# Side-chain swaps in a minibinder against a mycobacterial cupin

A phenylalanine on one strand of the target, a cupin from Mycobacteriaceae, lies cupped by side chains from the first two helices of a 94-residue minibinder. All structures and outcomes described here come from computation, and none was measured in an experiment.

Target sequence: MTFFDIGQRGVDGVTKIEAANAYGQMADGRHGTFLRFTPGFVSPLHSHSADYAAVVIKGTMANYKPGETPIPLGPGGFWYQKGKQAHTTACVSETEGLIFLIQGVGFDAQIPPVTD

Starting binder: GKEAYFKKYRKDFEGFSDEQFEELDKFFTKLAKDYKSATNKKEYFKAFVVEFFKFFKNFPDLADFFGVDLDDFDDFDDDDFDDFDFDFDDFGDF

Predicted starting complex, target first:
Amino acid sequence: MTFFDIGQRGVDGVTKIEAANAYGQMADGRHGTFLRFTPGFVSPLHSHSADYAAVVIKGTMANYKPGETPIPLGPGGFWYQKGKQAHTTACVSETEGLIFLIQGVGFDAQIPPVTD
Amino acid sequence: GKEAYFKKYRKDFEGFSDEQFEELDKFFTKLAKDYKSATNKKEYFKAFVVEFFKFFKNFPDLADFFGVDLDDFDDFDDDDFDDFDFDFDDFGDF
Repeated sequence: MTFFDIGQRGVDGVTKIEAANAYGQMADGRHGTFLRFTPGFVSPLHSHSADYAAVVIKGTMANYKPGETPIPLGPGGFWYQKGKQAHTTACVSETEGLIFLIQGVGFDAQIPPVTD
Repeated sequence: GKEAYFKKYRKDFEGFSDEQFEELDKFFTKLAKDYKSATNKKEYFKAFVVEFFKFFKNFPDLADFFGVDLDDFDDFDDDDFDDFDFDFDDFGDF
């Protein structure tokens, strides 16, 4: 299992997300994929075509819509993100964030968000 | 804390019974704890996939919700797991 840069950058232009596919194919179809986040990563506002669930393995993450108070999630925490819904994902710990992303279709990211 | 978690994130899982949600919470908490205590992270990731599919085999309604197809595990063999160990432990420590 090898982590590769998925090409996404935090709003600072430097922090990044890397992926390592555990089962299935991240780009096409059902998959489970480990994602690791640079400490302090804050995504641009974005959306995805499809739903996913995420489980925090290491570090502390937050996932929130515009206007929401971010709620930190530590190891063992998990969230569900609907497709076509604008949101921000952040690694709020000073250490690397590691999540397991579970998705029934391939992963994408839409910047700016595509809602509806 | 868990109260803030339940206020914000529980409603995304409205179709789940409280028991189903608690089983997920227990399972994912155990997986995260095992990561922290693992002395060999490479072996942790190999075991993760096995334990993940074992859990969902026991909870097929949850597997359906998460888009987990149990047949995907039947297509995995030990050779696929051997590819898991080449980068995370060997390069991260040096």

That residue is target Phe78, met by binder Tyr5, Phe13, Phe21, Leu24, Asp25 and Phe28. Binder helix 3 covers a second patch, formed by target Tyr23, Phe34, Leu98, Phe100 and Ile102, while binder Asp69 and Asp72 form salt bridges with target Arg30. Each step makes swaps in the binder and is compared with the parent, the best design up to that point.

## The aromatic patches and the Pro75 edge

Step 1, p.Phe52Tyr, is predicted to be tolerated. In helix 3, the new ring keeps its contacts with target Tyr23, Phe100 and Ile102, and its hydroxyl adds a hydrogen bond to Tyr23. Binder Phe88 loses target Phe3. The extra bond brings no net gain, and the starting design remains the parent.

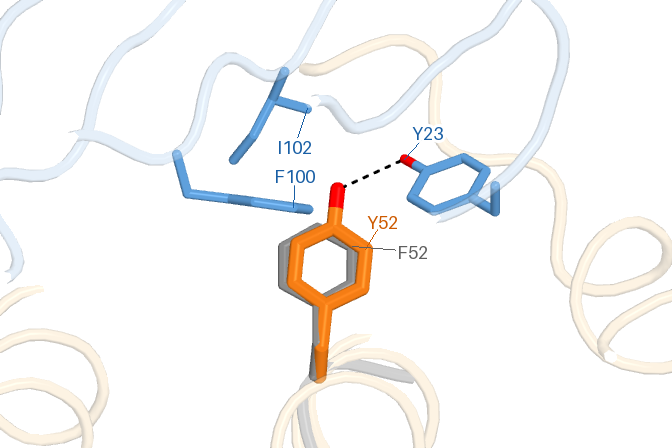
Close-up of p.Phe52Tyr with target Tyr23, Phe100 and Ile102, showing the old side chain in gray, the new one in orange and target residues in blue. Throughout, dashed lines are the polar contacts of just the one model drawn; the text follows the consensus of the predictions, so the two can differ.

Step 2, p.Tyr5Phe + p.Phe28Asp, is computed to be strongly unfavorable, and the binder cannot be placed reliably. In the parent, Tyr5 of helix 1 lies against target Leu73 and Phe78 and hydrogen-bonds to the Phe78 backbone, while Phe28 of helix 2 covers target Val55 and Phe78. Losing the hydroxyl or putting a charge against nonpolar surface could each be costly.

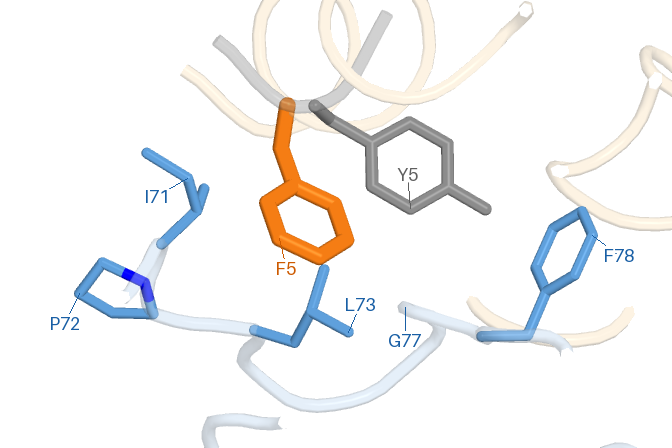
The p.Tyr5Phe site, with the variant laid onto the earlier design's pose, beside target Ile71, Pro72, Leu73, Gly77 and Phe78.

In step 3, p.Ala32Glu + p.Tyr44Trp is predicted to be severely damaging. Ala32 in helix 2 fits against target Pro75, whereas the glutamate only grazes Pro75 and Gly76. In helix 3, Trp44 engages target Ile57, Pro75 and Gly76, where the tyrosine merely brushed Ile57. Despite some gains elsewhere, binder Tyr35, Phe45 and Phe48 lose target Lys58, Leu98 and Phe34, respectively. The larger side chains may pry the neighboring surfaces apart.

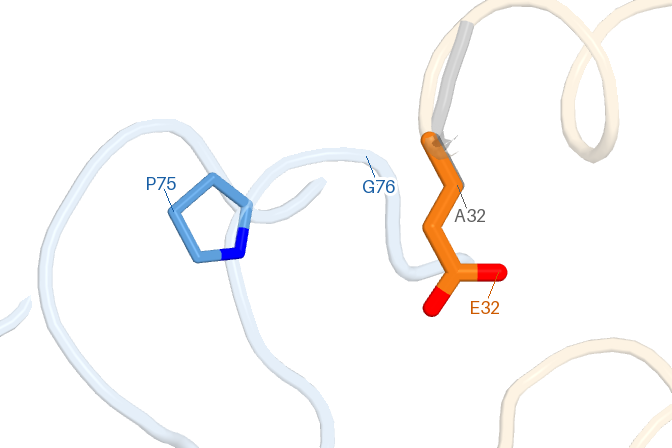
The p.Ala32Glu site near target Pro75 and Gly76, with the old binder laid onto the new pose.

Step 4 makes p.Phe52Val, which is computed to be about neutral. The short valine gives up target Tyr23 and Ile102 and only skims Phe100. Binder Phe56 now reaches Ile102, which may compensate, and Phe88 loses target Phe3. A ring at position 52 appears dispensable in this parent, which stays unchanged.

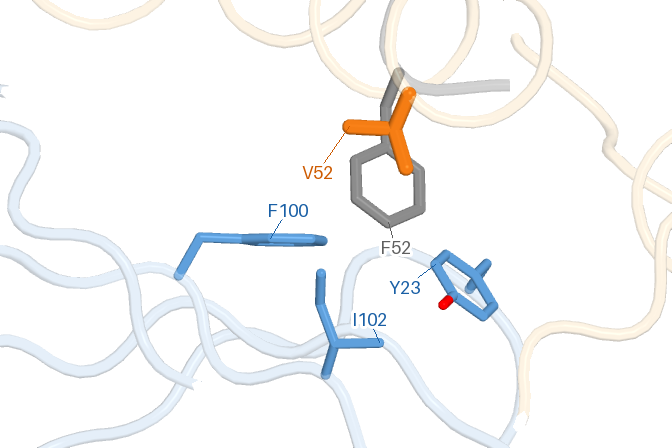
The swap p.Phe52Val beside target Tyr23, Phe100 and Ile102.

For p.Phe48Tyr, step 5, the prediction is that the swap is tolerated. Either ring at this helix 3 position rests against target Phe34, Ile57 and Phe100, so the hydroxyl seems to fit without contributing. Binder Asp87 gains a backbone hydrogen bond to target Arg36, but the variant does not replace the parent.

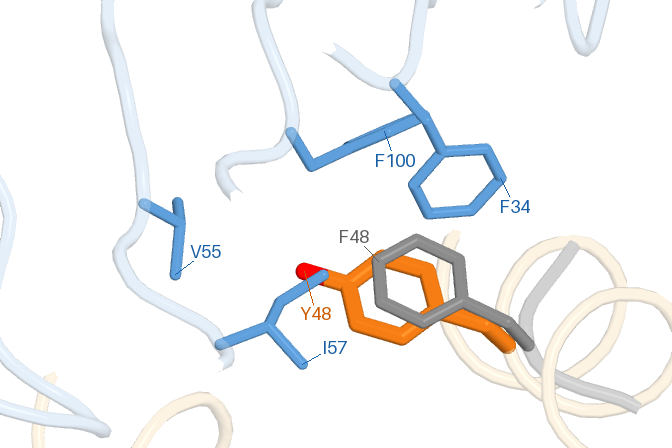
The swap p.Phe48Tyr among target Phe34, Val55, Ile57 and Phe100.

## Arg30 and the Phe78 strand

Step 6 combines p.Phe21Tyr + p.Asp69Asn and is predicted to make little difference. Tyr21 in helix 2 meets target Phe78 as the phenylalanine did. The loop residue Asn69 still touches target Arg30 but, being uncharged, forms no salt bridge. Binder Asp72 retains its own bridge to Arg30, which may be enough. Neither swap is kept.

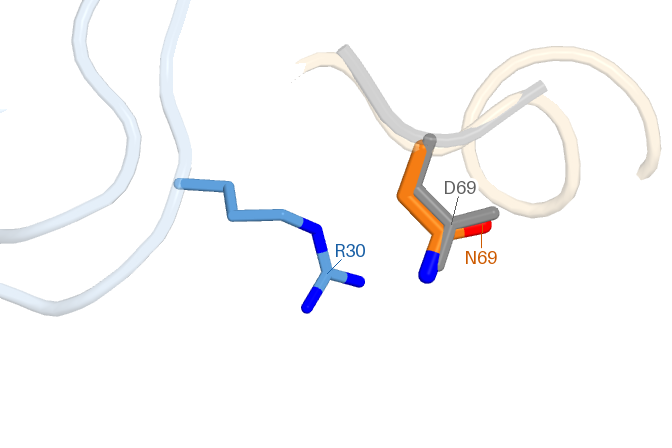
The swap p.Asp69Asn next to target Arg30.

A large unfavorable change is computed for step 7, p.Tyr9Glu + p.Asp72Glu. The pose shifts, and position 9 in helix 1 trades target Trp79 for Phe78. In helix 5, Glu72 loses the salt bridge to target Arg30 and only grazes Tyr23. New contacts from the binder's tail do not make up the loss. A carboxylate beside aromatic rings, a broken ion pair or both could be responsible.

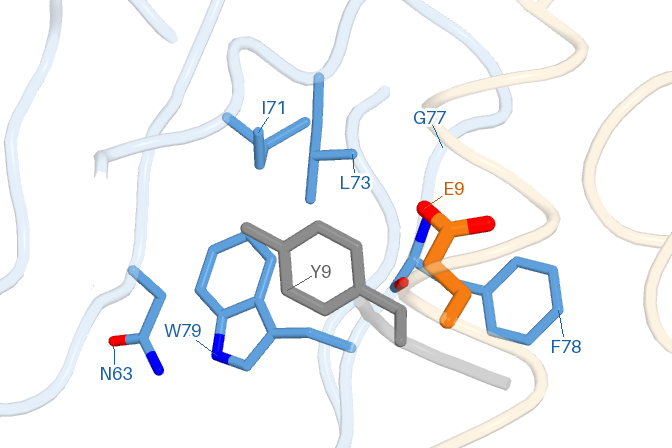
The p.Tyr9Glu site with target Asn63, Ile71, Leu73, Gly77, Phe78 and Trp79.

Step 8, p.Asp12Tyr + p.Ala32His, is predicted to be highly damaging and yields no dependable model of the complex. In the parent, Asp12 of helix 1 lightly touches target Tyr80, and Ala32 sits against target Pro75. As in step 3, a larger residue at position 32 accompanies a steep decline. This suggests limited room there, although neither step tests that position alone.

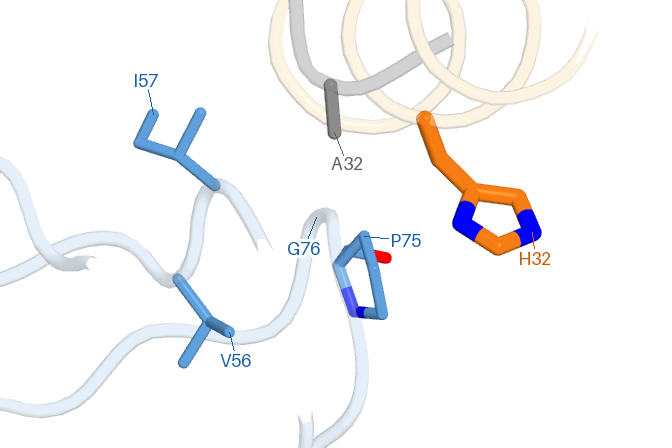
The p.Ala32His site with target Val56, Ile57, Pro75 and Gly76.

The swap in step 9, p.Phe13Arg, is computed to be unfavorable. From the loop after helix 1, Phe13 spans target Phe78, Trp79 and Tyr80. Arginine retains only Tyr80, which binder Tyr9 now also reaches. A flexible, charged side chain probably covers this aromatic stretch less well than a flat ring.

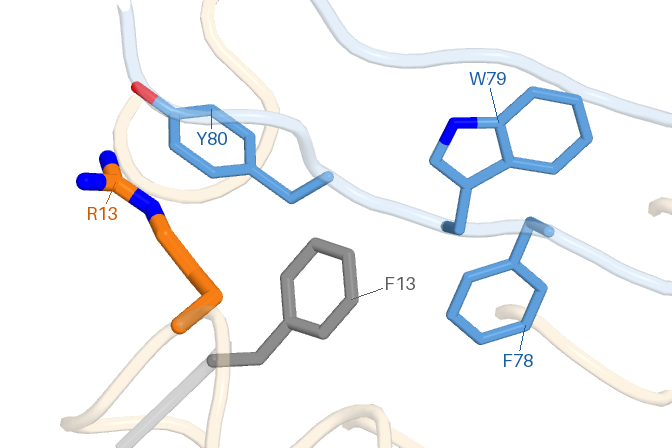
The swap p.Phe13Arg against target Phe78, Trp79 and Tyr80.

In step 10, p.Phe13Tyr + p.Asp25Asn is predicted to be tolerated. Tyr13 preserves the contacts with target Phe78, Trp79 and Tyr80 and adds hydrogen bonds to the backbone of Phe78 and Tyr80. In helix 2, Asn25 has a looser hold on Phe78 than the aspartate had, and binder Lys2 picks up target Gly76. The result fits a preference for a ring at position 13, but the parent stands.

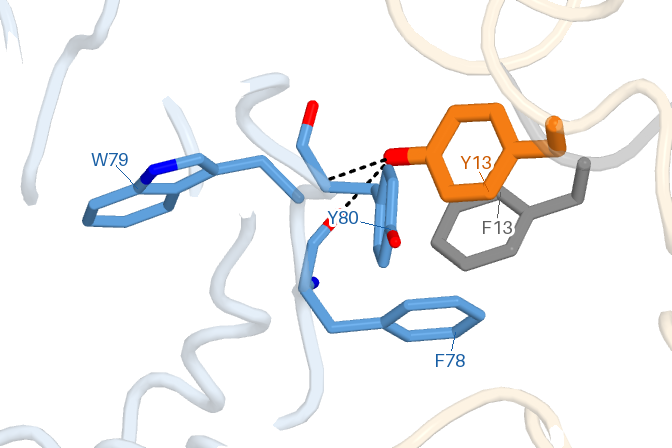
The p.Phe13Tyr site along target Phe78, Trp79 and Tyr80.

## The periphery of the interface

Step 11, p.Asp83Tyr, leaves the computed outcome essentially unchanged and is not retained. Asp83 in helix 6 only brushes target Met1, and the tyrosine finds no lasting partner. Binder Asp90 gains a salt bridge to target Arg36, while Phe88 loses target Phe3. Contacts from this acidic tail seem to come and go with little consequence.

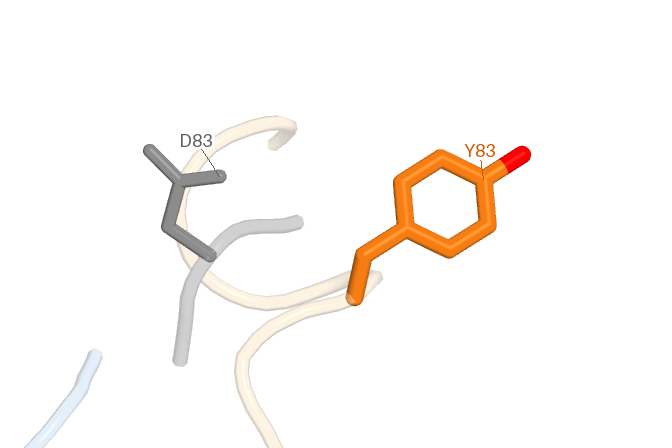
The swap p.Asp83Tyr, with the old binder laid onto the new pose and no target residue close enough to be drawn.

In step 12, p.Tyr9Gln is predicted to be tolerated, and the parent stays the same. Glutamine lies against target Trp79 as the tyrosine did. In the tail, binder Phe86 gains target Phe34 and Phe88 loses Phe3. Position 9 therefore appears not to need a ring, so the decline in step 7 more likely reflects the added charge, the swap at position 72, or both.

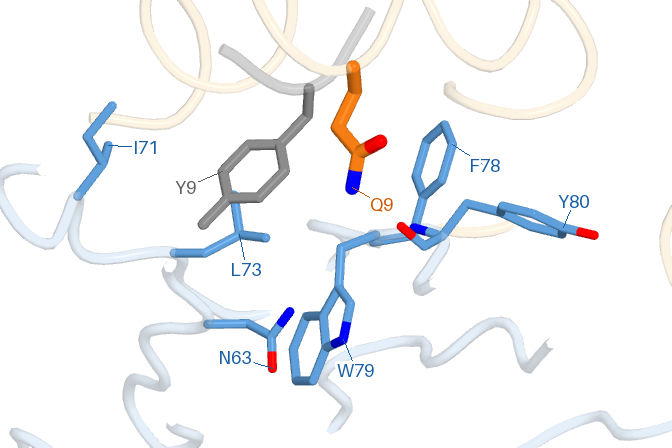
The swap p.Tyr9Gln with target Asn63, Ile71, Leu73, Phe78, Trp79 and Tyr80.

## Helix 3, from Met1 to Phe100

Step 13, p.Phe45Tyr + p.Val49Ile, is predicted to be advantageous. Tyr45 keeps target Phe34 and exchanges Leu98 for Met1. Val49 scarcely reached target Ala22, whereas the longer Ile49 sits against both Ala22 and Phe100. Binder Phe48 loses target Ile57, and Phe88 loses Phe3. Better filling of the nonpolar patch is a plausible cause, although the two swaps cannot be credited separately. Both enter the new parent.

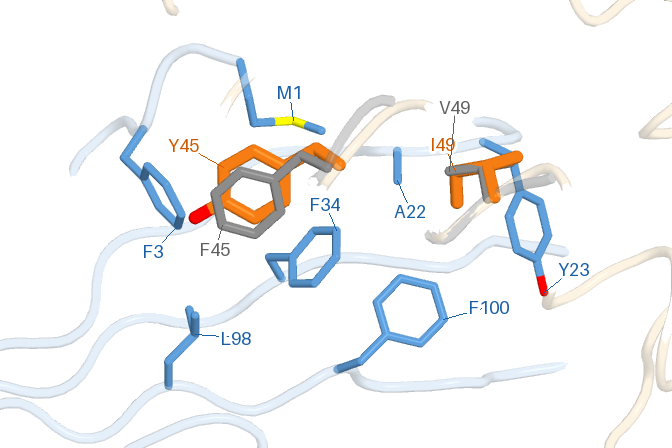
The swaps p.Phe45Tyr + p.Val49Ile with target Met1, Phe3, Ala22, Tyr23, Phe34, Leu98 and Phe100.

Step 14 applies p.Phe52Ser to this parent and is computed to be unfavorable. The contacts with target Tyr23, Phe100 and Ile102 disappear, and serine makes none that persist. Since tyrosine and valine were tolerated, the likely problem is a side chain that is both very small and polar. Those swaps were made on the earlier parent, however, so the comparison is indirect.

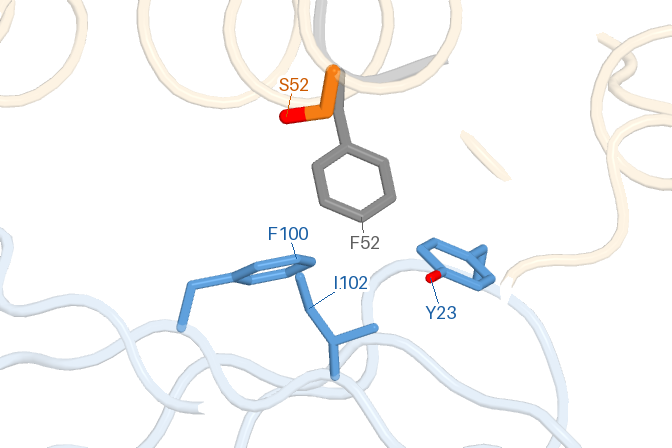
The swap p.Phe52Ser facing target Tyr23, Phe100 and Ile102.

A favorable result is computed for step 15, p.Lys42Glu. Lys42 has no consistent partner on the target, while the glutamate lies against target Met1 and hydrogen-bonds to its backbone. A carboxylate can accept a bond from backbone nitrogen, and it may suit the positively charged start of a chain better than lysine does. Binder Lys2 also gains target Gly76. This variant becomes the parent.

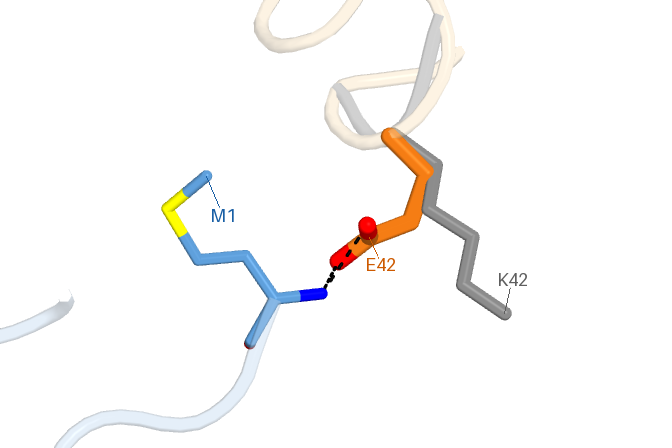
The swap p.Lys42Glu beside target Met1.

Step 16 repeats p.Phe52Ser, now with Glu42 present, and is predicted to be severely damaging. Serine again leaves target Tyr23, Phe100 and Ile102 without a partner at this position, so the swap is discarded. The contacts do not explain why the penalty is larger than in step 14.

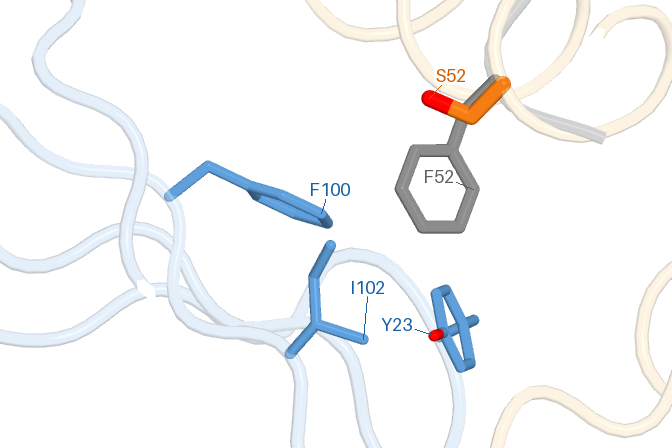
The swap p.Phe52Ser in the Glu42 parent, with target Tyr23, Phe100 and Ile102.

## The resulting complex

The best design is the product of step 15 and carries p.Lys42Glu + p.Phe45Tyr + p.Val49Ile, all in helix 3. It is computed to be far more favorable than the start, and its interface is modelled with confidence. Although helix 1 keeps its sequence, some of its contacts differ: Tyr5 now meets target Ile71, Leu73 and Trp79, Phe6 touches Phe78, and Tyr9 hydrogen-bonds to Glu68.

Final binder: GKEAYFKKYRKDFEGFSDEQFEELDKFFTKLAKDYKSATNKEEYYKAFIVEFFKFFKNFPDLADFFGVDLDDFDDFDDDDFDDFDFDFDDFGDF

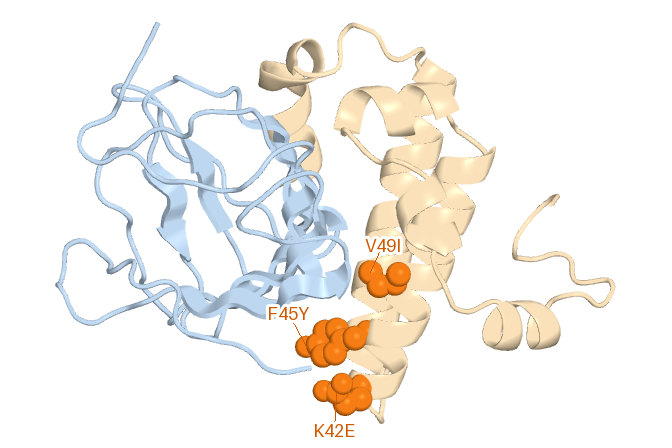
The whole final complex, with the target in pale blue, the binder in pale orange and side chains that differ from the start as orange spheres.

## What this target wants from a binder

The predictions favor nonpolar cover over both aromatic patches. Along target Phe78, Trp79 and Tyr80, they favor a ring at binder position 13, supported by Phe21, Leu24 and Phe28, with either tyrosine or glutamine acceptable at position 9. Over target Ala22, Tyr23, Phe34, Phe100 and Ile102, they favor Tyr45 together with Ile49, a ring at 48, and a side chain with nonpolar bulk at 52. At the edges, they favor glutamate at 42 for target Met1 and retaining an aspartate for Arg30. Adding a hydroxyl to an already seated ring at 48 or 52 brings no predicted gain.

The clearest things to avoid are arginine at 13 and serine at 52. Paired swaps also argue, less directly, against enlarging Ala32 beside target Pro75, placing acids at 9 or 28, and altering Tyr5 or Asp72.